Designing an antibody Fv against a DUF2087 domain-containing protein

The target is a DUF2087 domain-containing protein: MEDNKMTESEMKFRDATIRNFFDKEGRLKSIPGQKKKKLVLLEHLISKLNAENQYTEKEINAFIKQYHDDFCTIRREFIVQGFMDREDNMYRINGREMWTKWEELK

The starting Fv, numbered sequentially along each chain: VH: EVQLVESGGGLVQPGGSLRLSCATSGYISKLARIHWMRQAPGKGLEWVAGIRPGDSRKSHNQRFMDRFTISVDKSTSTAYMQMNSLRAEDTAVYYCARNVYSAEDYYLKGFDVWGQGTLVTVSS VL: DIQMTQSPSSLSASVGDRVTITCRASQDIDDELNWYQQKPGKAPKLLIYYASRLQSGVPSRFSGSGSGTDYTLTISSLQPEDFATYYCQQNNNSPRTFGQGTKVEIK

The two are predicted to dock like this:
């Protein structure tokens, strides 16, 4: 059974977080200090990638740079929070079981 | 304060089989990987295989893939290596170790926690 | 496989000496280079990761440098407890590979 259904309250939190941290051009204004909000942002960015692809570091850097100039920080957060793995100099998106899930934080 | 403890080594005849265990204690991040290395007497280190317990994702040194199989029991946080068709040249101390991304900086650490090693001797 | 070649194979030095060990990779490893210390009968101990990052609890006399294919471990002032064999190891490509080791003996 999939455990990824969101409550109405959770959807409102996610949508407000995205609205508050991205500008009208779709760029990230700042990286949230609160972990729950940061994870929402990271998951939002991950959703724009193809889960079936592998990416070089240059490709991931270029992708992130569309949204934020400090792509090194965001790229490393993808790894540390379990959204992506790096092996043999390639990045891939992990299955959701590996992600740090914002919905499970209080 | 993560600890790794190997077991299952011993004396075995050529052609025999042996299963090594790597039991973990303390907190292990689901992002960590458990690896096996070996070191023949008086020789250097050789990487054999690794597994990420969180999703059982494996990596193998192709030199050993036909004879050595790695697995994990998620409920006990124990990694295993099944060694078949053993040869004299497989005589070595076998270590398990882990690596994980640093919590303090963003880089992948090398093998920062090692077990004590378990000796496998393949002899008539 | 990426071959890792260490130089020298062994050395002798006095307490207080600066010691340098080099490690060459057969291809670019993008700074994914680790250094270990191993004493007889013991498991290896991580000293340096990602070419230049000092592992927690390792004395500051140990440092790493280099990029591309050429990497160096430096011990700025050799101590009696630094008698050991040192290994480099790359983590850029599977299979992970180690150098052949450098044995450091203290006069």
């Amino acid at each position: 059974m999939e455990d990824n259904k969101m409550t109405e309250s959770e959807m409102k939190f996610r949508d407000a977080t995205i609205r508050n941290f991205f500008d009208k051009e779709g760029r990230l204004k700042s990286i949230p200090g609160q972990k729950k909000k940061k994870l929402v942002l990271l998951e939002h960015l991950i959703s724009k990638l193809n889960a079936e692809n592998q990416y070089t570091e240059k490709e991931i850097n270029a992708f992130i740079k569309q949204y934020h100039d400090d792509f090194c920080t965001i790229r490393r957060e993808f790894i540390v929070q379990g959204f992506m793995d790096r092996e043999d100099n390639m990045y891939r998106i992990n299955g959701r079981e590996m992600w740090t899930k914002w919905e499970e934080l209080k | 304060e993560v600890q790794l403890v190997e077991s299952g080594g011993g004396l075995v005849q050529p052609g025999g089989s042996l299963r090594l265990s790597c039991a973990t204690s303390g907190y292990i991040s689901k992002l960590a990987r458990i690896h096996w290395m070996r070191q023949a007497p008086g020789k250097g280190l050789e990487w054999v295989a690794g597994i990420r317990p969180g999703d059982s994702r494996k990596s193998h040194n192709q030199r050993f893939m036909d004879r050595f199989t790695i697995s994990v029991d998620k409920s006990t946080s124990t990694a295993y290596m099944q060694m078949n068709s053993l040869r004299a040249e497989d005589t070595a101390v076998y270590y398990c170790a882990r690596n994980v991304y640093s919590a303090e900086d963003y880089y992948l650490k090398g093998f920062d926690v090692w077990g004590q090693g378990t000796l496998v001797t393949v002899s008539s | 496989d990426i071959q890792m070649t260490q130089s020298p194979s062994s050395l002798s030095a006095s307490v207080g000496d600066r010691v340098t060990i080099t490690c060459r990779a057969s291809q670019d490893i993008d700074d994914e280079l680790n250094w270990y210390q191993q004493k007889p009968g013991k498991a290896p101990k991580l000293l340096i990761y990602y070419a230049s990052r000092l592992q927690s609890g390792v004395p500051s006399r140990f440092s790493g440098s280099g990029s591309g294919t050429d990497y160096t471990l430096t011990i700025s002032s050799l101590q009696p407890e630094d008698f050991a064999t040192y290994y480099c190891q790359q983590n850029n490509n599977s299979p992970r590979t180690f150098g052949q080791g450098t044995k450091v003996e203290i006069k």

Every structure and outcome described here is a computed prediction, and none comes from a binding measurement.

Round 1. Heavy-chain K30H/R33G is predicted to be severely damaging. In the starting design, heavy-chain Lys30 hydrogen-bonds to the backbone of target Glu97, Met98 and Trp99, while heavy-chain Arg33 forms salt bridges with target Asp85 and Glu87. The variant cannot be placed reliably on the target. Removing positive charge from this acidic surface is a plausible cause, although neither mutation is tested alone.

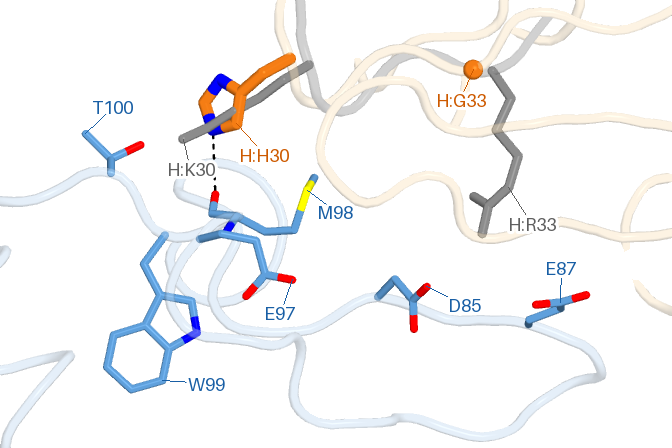
Heavy-chain K30H/R33G near target Asp85, Glu87 and Met98, with old side chains gray, new ones orange and target residues blue. Each close-up shows one of several predicted models, with close polar atoms joined by dashes; a bond that most other predictions lack is treated as absent in the text.

Round 2. Heavy-chain Y106D is predicted to be tolerated, with no clear gain. The tyrosine rests against target Arg76; the aspartate also touches target Ile79, pairs with Arg75 and hydrogen-bonds to Tyr91. Losses elsewhere, including the salt bridge from light-chain Asp30 to target Arg86, may offset these additions. The starting design remains the parent sequence.

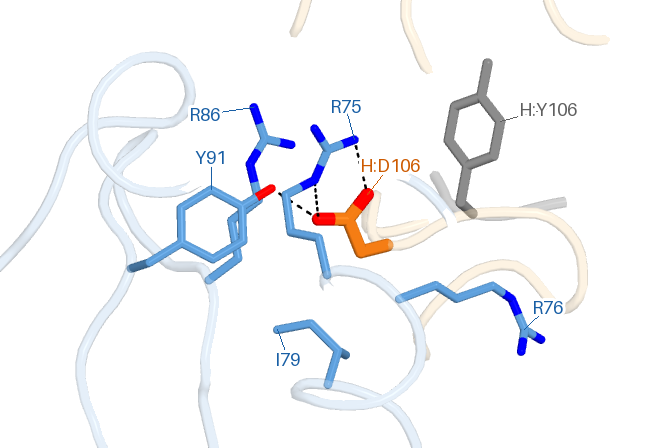
Heavy-chain Y106D near target Arg75, Arg76 and Tyr91, with the old binder laid onto the new pose.

Round 3. For heavy-chain D55L/Y106E, the predicted effect is strongly negative. In the parent sequence, heavy-chain Asp55 lies against target Met98, near the similarly charged Glu97, and heavy-chain Tyr106 contacts target Arg76. Removing a repulsion and offering an acid to an arginine both look reasonable, but no dependable binding arrangement emerges, so the contacts leave the loss unexplained.

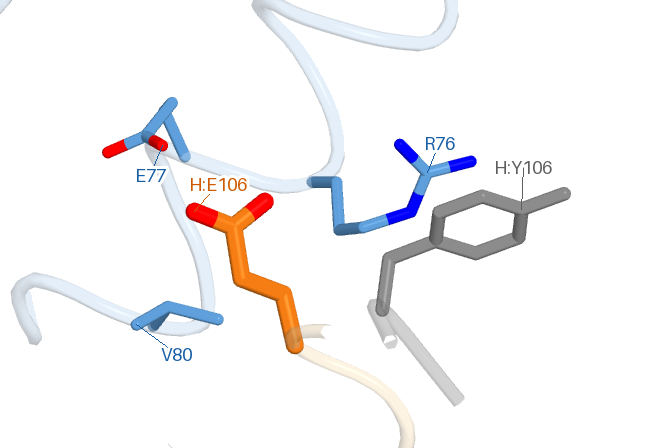
Heavy-chain Y106E with target Arg76, Glu77 and Val80.

Round 4. The heavy-chain R52T variant is predicted to bind more weakly. The arginine forms a salt bridge with target Asp85, hydrogen-bonds to Asn94 and lies against Met98, whereas threonine only grazes that methionine. This single mutation suggests that the position needs arginine's reach and charge.

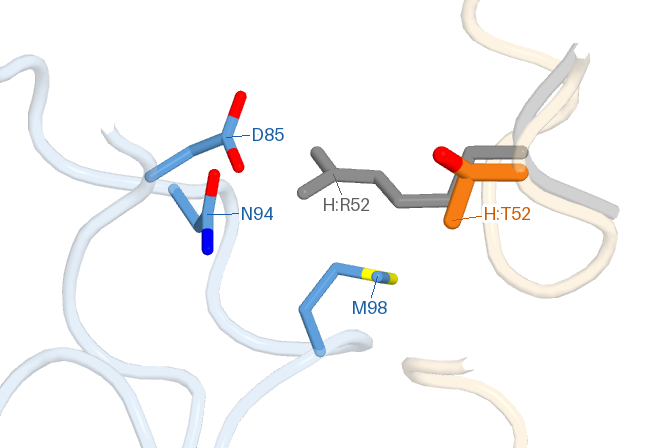
Heavy-chain R52T with target Asp85, Asn94 and Met98.

Round 5. Heavy-chain L31I is computed to be neutral. Leucine contacts target Val80 and Gly82, and isoleucine keeps only the valine. Either aliphatic shape seems adequate for this hydrophobic contact, and the parent sequence keeps leucine.

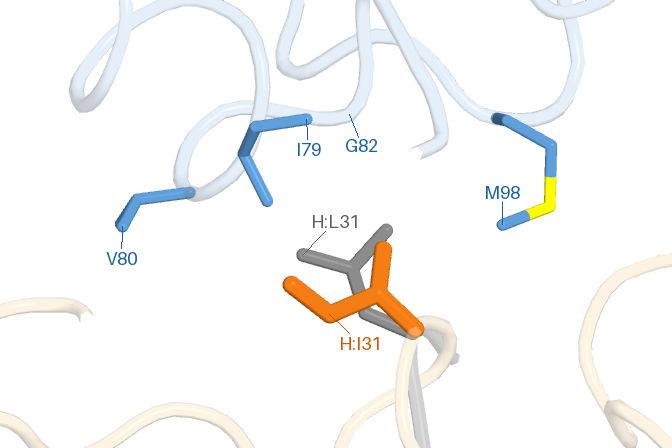
Heavy-chain L31I with target Ile79, Val80 and Gly82.

Round 6. Heavy-chain D55S with light-chain N92Y leaves predicted binding essentially unchanged. Serine removes the negative charge near target Glu97 but gives up most of the contact with Met98. Tyrosine packs against target Asn89 and hydrogen-bonds to it, where asparagine hardly reached. Meanwhile, heavy-chain Arg52 trades target Asn94 and Met98 for a salt bridge with Glu87. These changes may cancel, and neither mutation is kept.

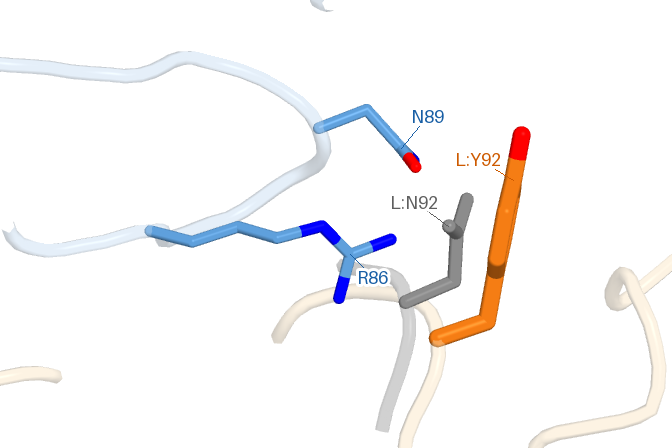
Light-chain N92Y with target Arg86 and Asn89.

Round 7. Heavy-chain R33P/Y107R brings a large predicted loss. It removes the arginine that pairs with target Asp85 and Glu87 and the tyrosine that hydrogen-bonds to target Arg76, and the resulting complex is too uncertain to interpret. As in round 1, losing heavy-chain Arg33 is a suspect, and proline could also distort the loop.

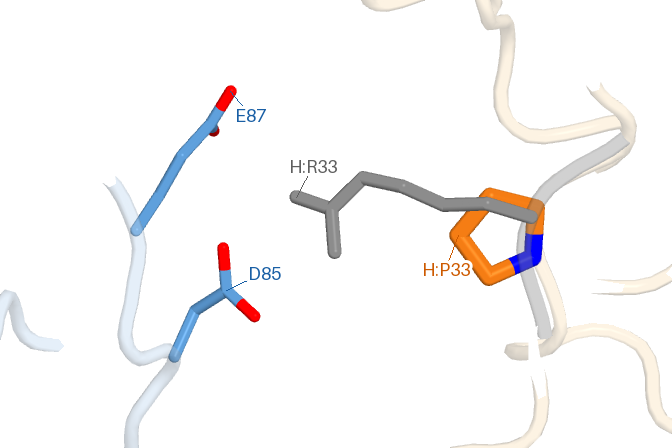
Heavy-chain R33P near target Asp85 and Glu87, with the variant laid onto the earlier design's pose.

Round 8. Heavy-chain D55S/R57Y with light-chain N92R is computed to be unfavorable. Heavy-chain Ser55 still contacts target Met98. Heavy-chain Tyr57 preserves packing against target Arg92 but cannot replace the salt bridge to Glu87. The new light-chain arginine puts positive charge beside target Arg86, which loses its pairing with light-chain Asp30. Poorer charge matching at either site could explain the result.

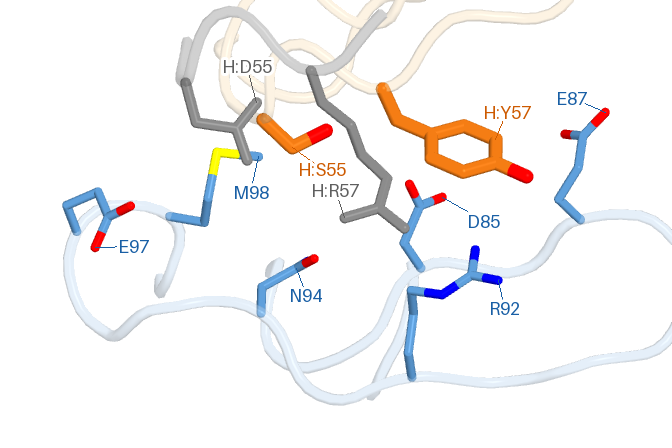
Heavy-chain D55S/R57Y with target Glu87, Arg92, Glu97 and Met98.

Round 9. Heavy-chain Y107R is predicted to be advantageous and enters the parent sequence. Tyrosine's hydrogen bond to target Arg76 gives way to arginine packing against target Arg86. Arginines can stack despite their like charges, but the benefit may be indirect: heavy-chain Tyr106 gains packing with target Glu57, and light-chain Ser94 adds a hydrogen bond to target Asp88. The result also points to heavy-chain R33P as the likely problem in round 7.

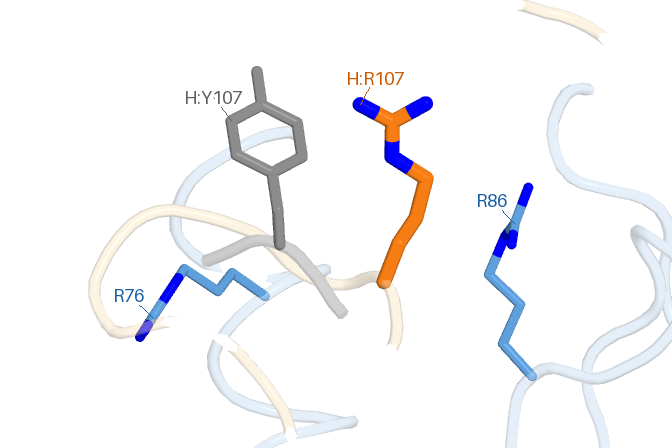
Heavy-chain Y107R with target Arg76 and Arg86.

Round 10. The predicted effect of heavy-chain G54E/Y101R with light-chain R96Q is negative. Heavy-chain Glu54 makes fuller contact with target Met98 than glycine does, and heavy-chain Arg101 keeps the packing on target Ile79 while pairing with Asp85. Light-chain Gln96, however, loses arginine's salt bridge to target Glu87. That loss may outweigh the additions, though the mutations cannot be judged separately.

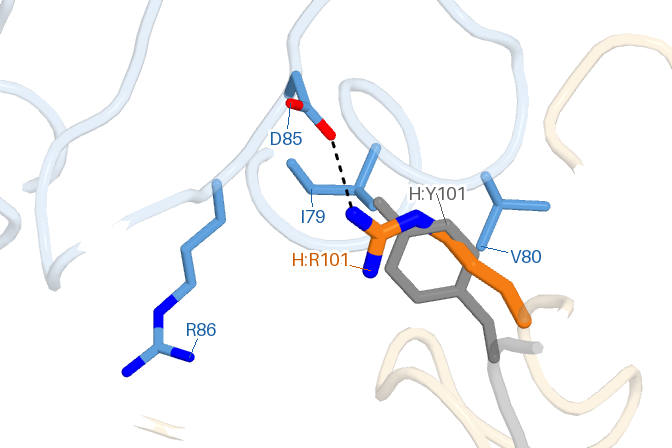
Heavy-chain Y101R with target Ile79, Val80 and Asp85.

Round 11. Heavy-chain R107W with light-chain N93F is predicted to be damaging. Tryptophan gives up the contact with target Arg86 and finds no lasting replacement, while phenylalanine, like the asparagine before it, only brushes target Asp88. The extra aromatic bulk appears to add little useful surface.

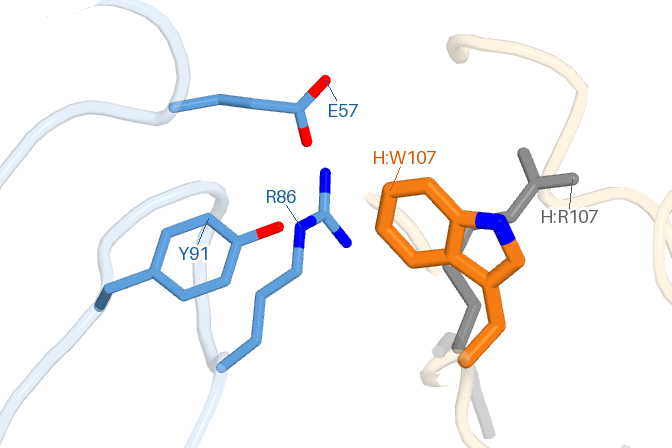
Heavy-chain R107W with target Glu57, Arg86 and Tyr91.

Round 12. Heavy-chain D105Q with light-chain S94K is predicted to be tolerated, without improving on the parent sequence. Heavy-chain position 105 goes from marginal contact to none that persists. The light-chain lysine replaces serine's hydrogen bonds to target Asp88 with salt bridges to Glu87 and Asp88. This may be an even exchange of polar contacts, and neither mutation is carried forward.

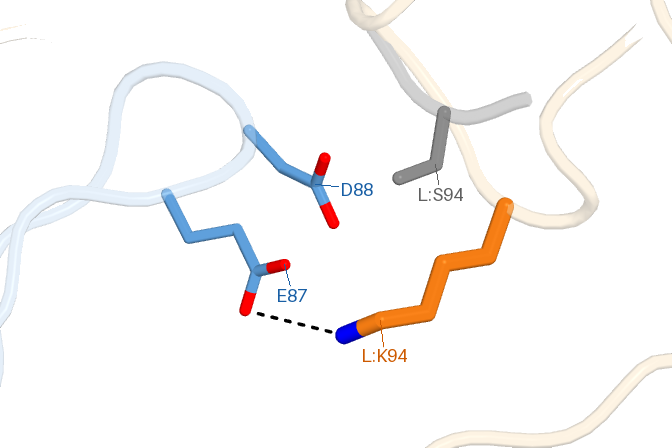
Light-chain S94K with target Glu87 and Asp88.

Round 13. With heavy-chain R52S/S59N/Y101F, the Fv is predicted to bind more weakly. Asparagine adds a hydrogen bond to target Glu87, and phenylalanine preserves tyrosine's packing against target Ile79. Heavy-chain Ser52, however, reaches neither target Asp85 nor Asn94. The resemblance to round 4 makes the missing arginine the likeliest cause.

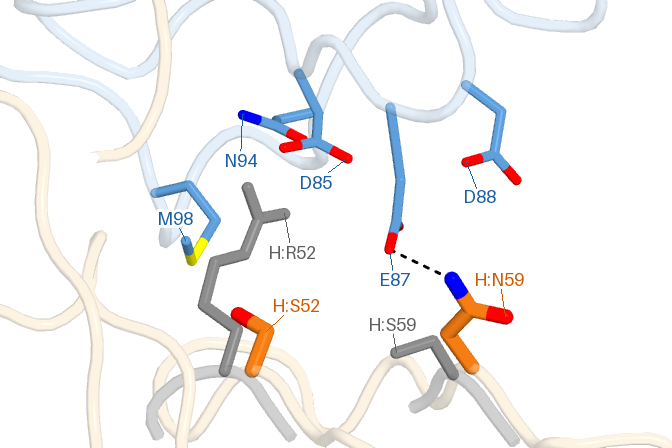
Heavy-chain R52S/S59N with target Asp85, Glu87, Asn94 and Met98.

Round 14. Heavy-chain Y106D with light-chain N93L gives a predicted gain, and both mutations join the parent sequence. Aspartate trades tyrosine's broad packing and its hydrogen bond to target Glu57 for a salt bridge to target Arg75 and a hydrogen bond to Tyr91. Leucine settles against target Asp88, which asparagine scarcely touched. Because heavy-chain Y106D alone is neutral in round 2, the gain could reflect the leucine, the heavy-chain Arg107 now next door, or the combination.

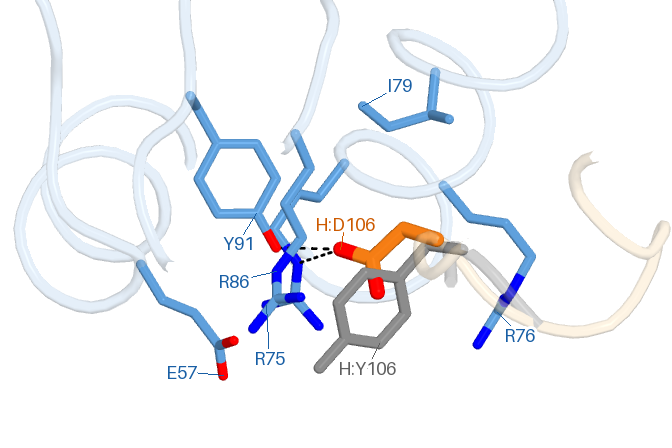
Heavy-chain Y106D with target Glu57, Arg75, Ile79 and Tyr91.

Round 15. Heavy-chain L108E with light-chain S52D/N92L is computed to be favorable, and all three mutations are kept. Heavy-chain Glu108 comes just within reach of target Arg86, while light-chain position 52 has no stable contact before or after. Light-chain Leu92 replaces a hydrogen bond to target Asn89 with packing. Elsewhere, heavy-chain Lys30 shifts its hydrogen bonding toward target Gln81 and Thr100, and heavy-chain Tyr101 gains contact with target Val80. A small repositioning of the interface may be responsible, but no single mutation can take the credit.

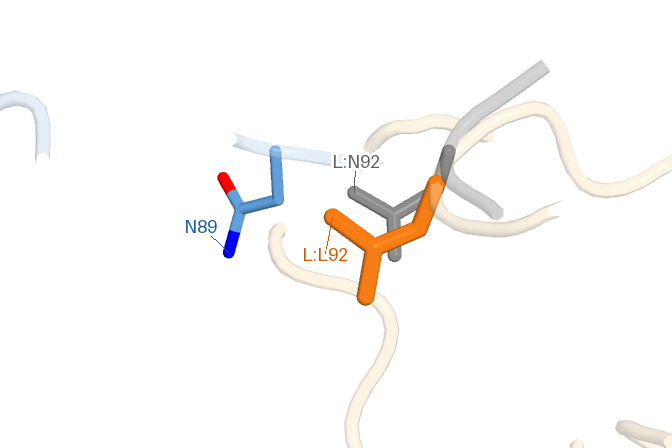
Light-chain N92L with target Asn89.

Round 16. Heavy-chain R107N produces a predicted loss. In the current parent sequence, the arginine forms a salt bridge with target Glu57 and lies against Arg86, despite the positive charges of target Arg75 and Arg86. Asparagine offers only a hydrogen bond to target Arg86. Together with round 11, this suggests that the long, charged side chain is worth the nearby repulsion.

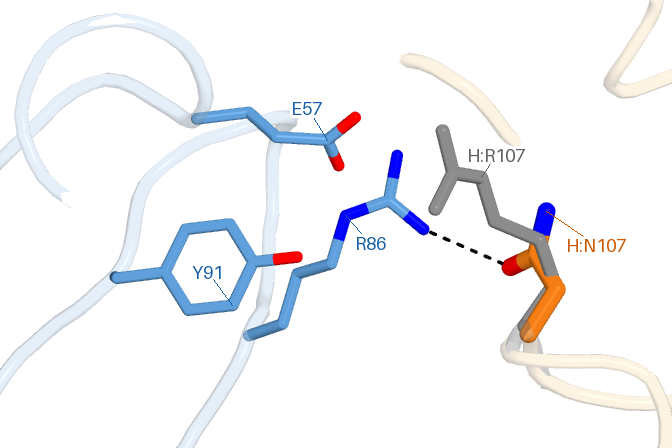
Heavy-chain R107N with target Glu57, Arg86 and Tyr91.

Round 17. Heavy-chain R33Q/D106N with light-chain L93F is computed to be strongly unfavorable. Glutamine loses the salt bridges to target Asp85 and Glu87. Asparagine loses those that aspartate now makes with target Arg75 and Arg76, although it hydrogen-bonds to the backbone of target Cys72. Phenylalanine contacts target Asn89 instead of Asp88. Neutral amides seem to be poor substitutes for these charges, though each mutation's share is unknown.

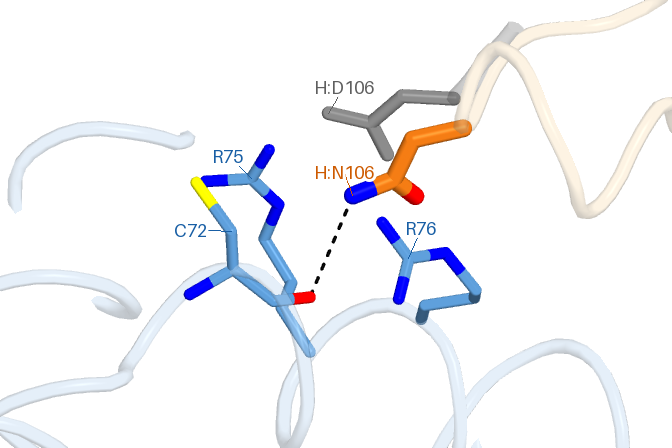
Heavy-chain D106N with target Cys72, Arg75 and Arg76.

The best design comes from round 15 and is predicted to bind much more tightly than the start, in a confidently modelled complex. It carries heavy-chain Y106D/Y107R/L108E and light-chain S52D/N92L/N93L.

Its sequence is: VH: EVQLVESGGGLVQPGGSLRLSCATSGYISKLARIHWMRQAPGKGLEWVAGIRPGDSRKSHNQRFMDRFTISVDKSTSTAYMQMNSLRAEDTAVYYCARNVYSAEDDREKGFDVWGQGTLVTVSS VL: DIQMTQSPSSLSASVGDRVTITCRASQDIDDELNWYQQKPGKAPKLLIYYADRLQSGVPSRFSGSGSGTDYTLTISSLQPEDFATYYCQQNLLSPRTFGQGTKVEIK

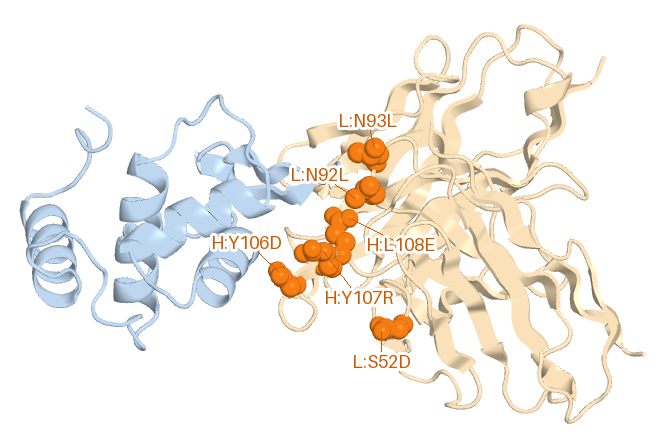
The whole final complex, with the target pale blue, the binder pale orange and side chains that differ from the start as orange spheres.

The predictions favor a binder that matches this target's charges patch by patch. Target Asp85 and Glu87 call for long, positive side chains, supplied by heavy-chain Arg33, Arg52 and Arg57. The evidence is cleanest for heavy-chain Arg52, which is tested alone, while every variant lacking heavy-chain Arg33 suffers a large predicted loss. At heavy-chain position 107, arginine is preferred, pairing with target Glu57 and resting against Arg86. Acids serve the basic patches: heavy-chain Asp106 meets target Arg75 and Arg76, and light-chain Glu32 meets target Arg86.

Around these charges, the favored design packs heavy-chain Leu31 and Tyr101 against the hydrophobic patch at target Ile79 and Val80, and uses heavy-chain Lys30 as a hydrogen-bond donor. Light-chain Leu92, Leu93 and Ser94 cover the target loop at Asp88 and Asn89. The predictions argue against shortening or neutralizing the interface arginines and offer no support for aromatic bulk at heavy-chain position 107 or light-chain position 93. They also discourage judging a mutation by a new salt bridge alone, since several variants gain one without any predicted improvement.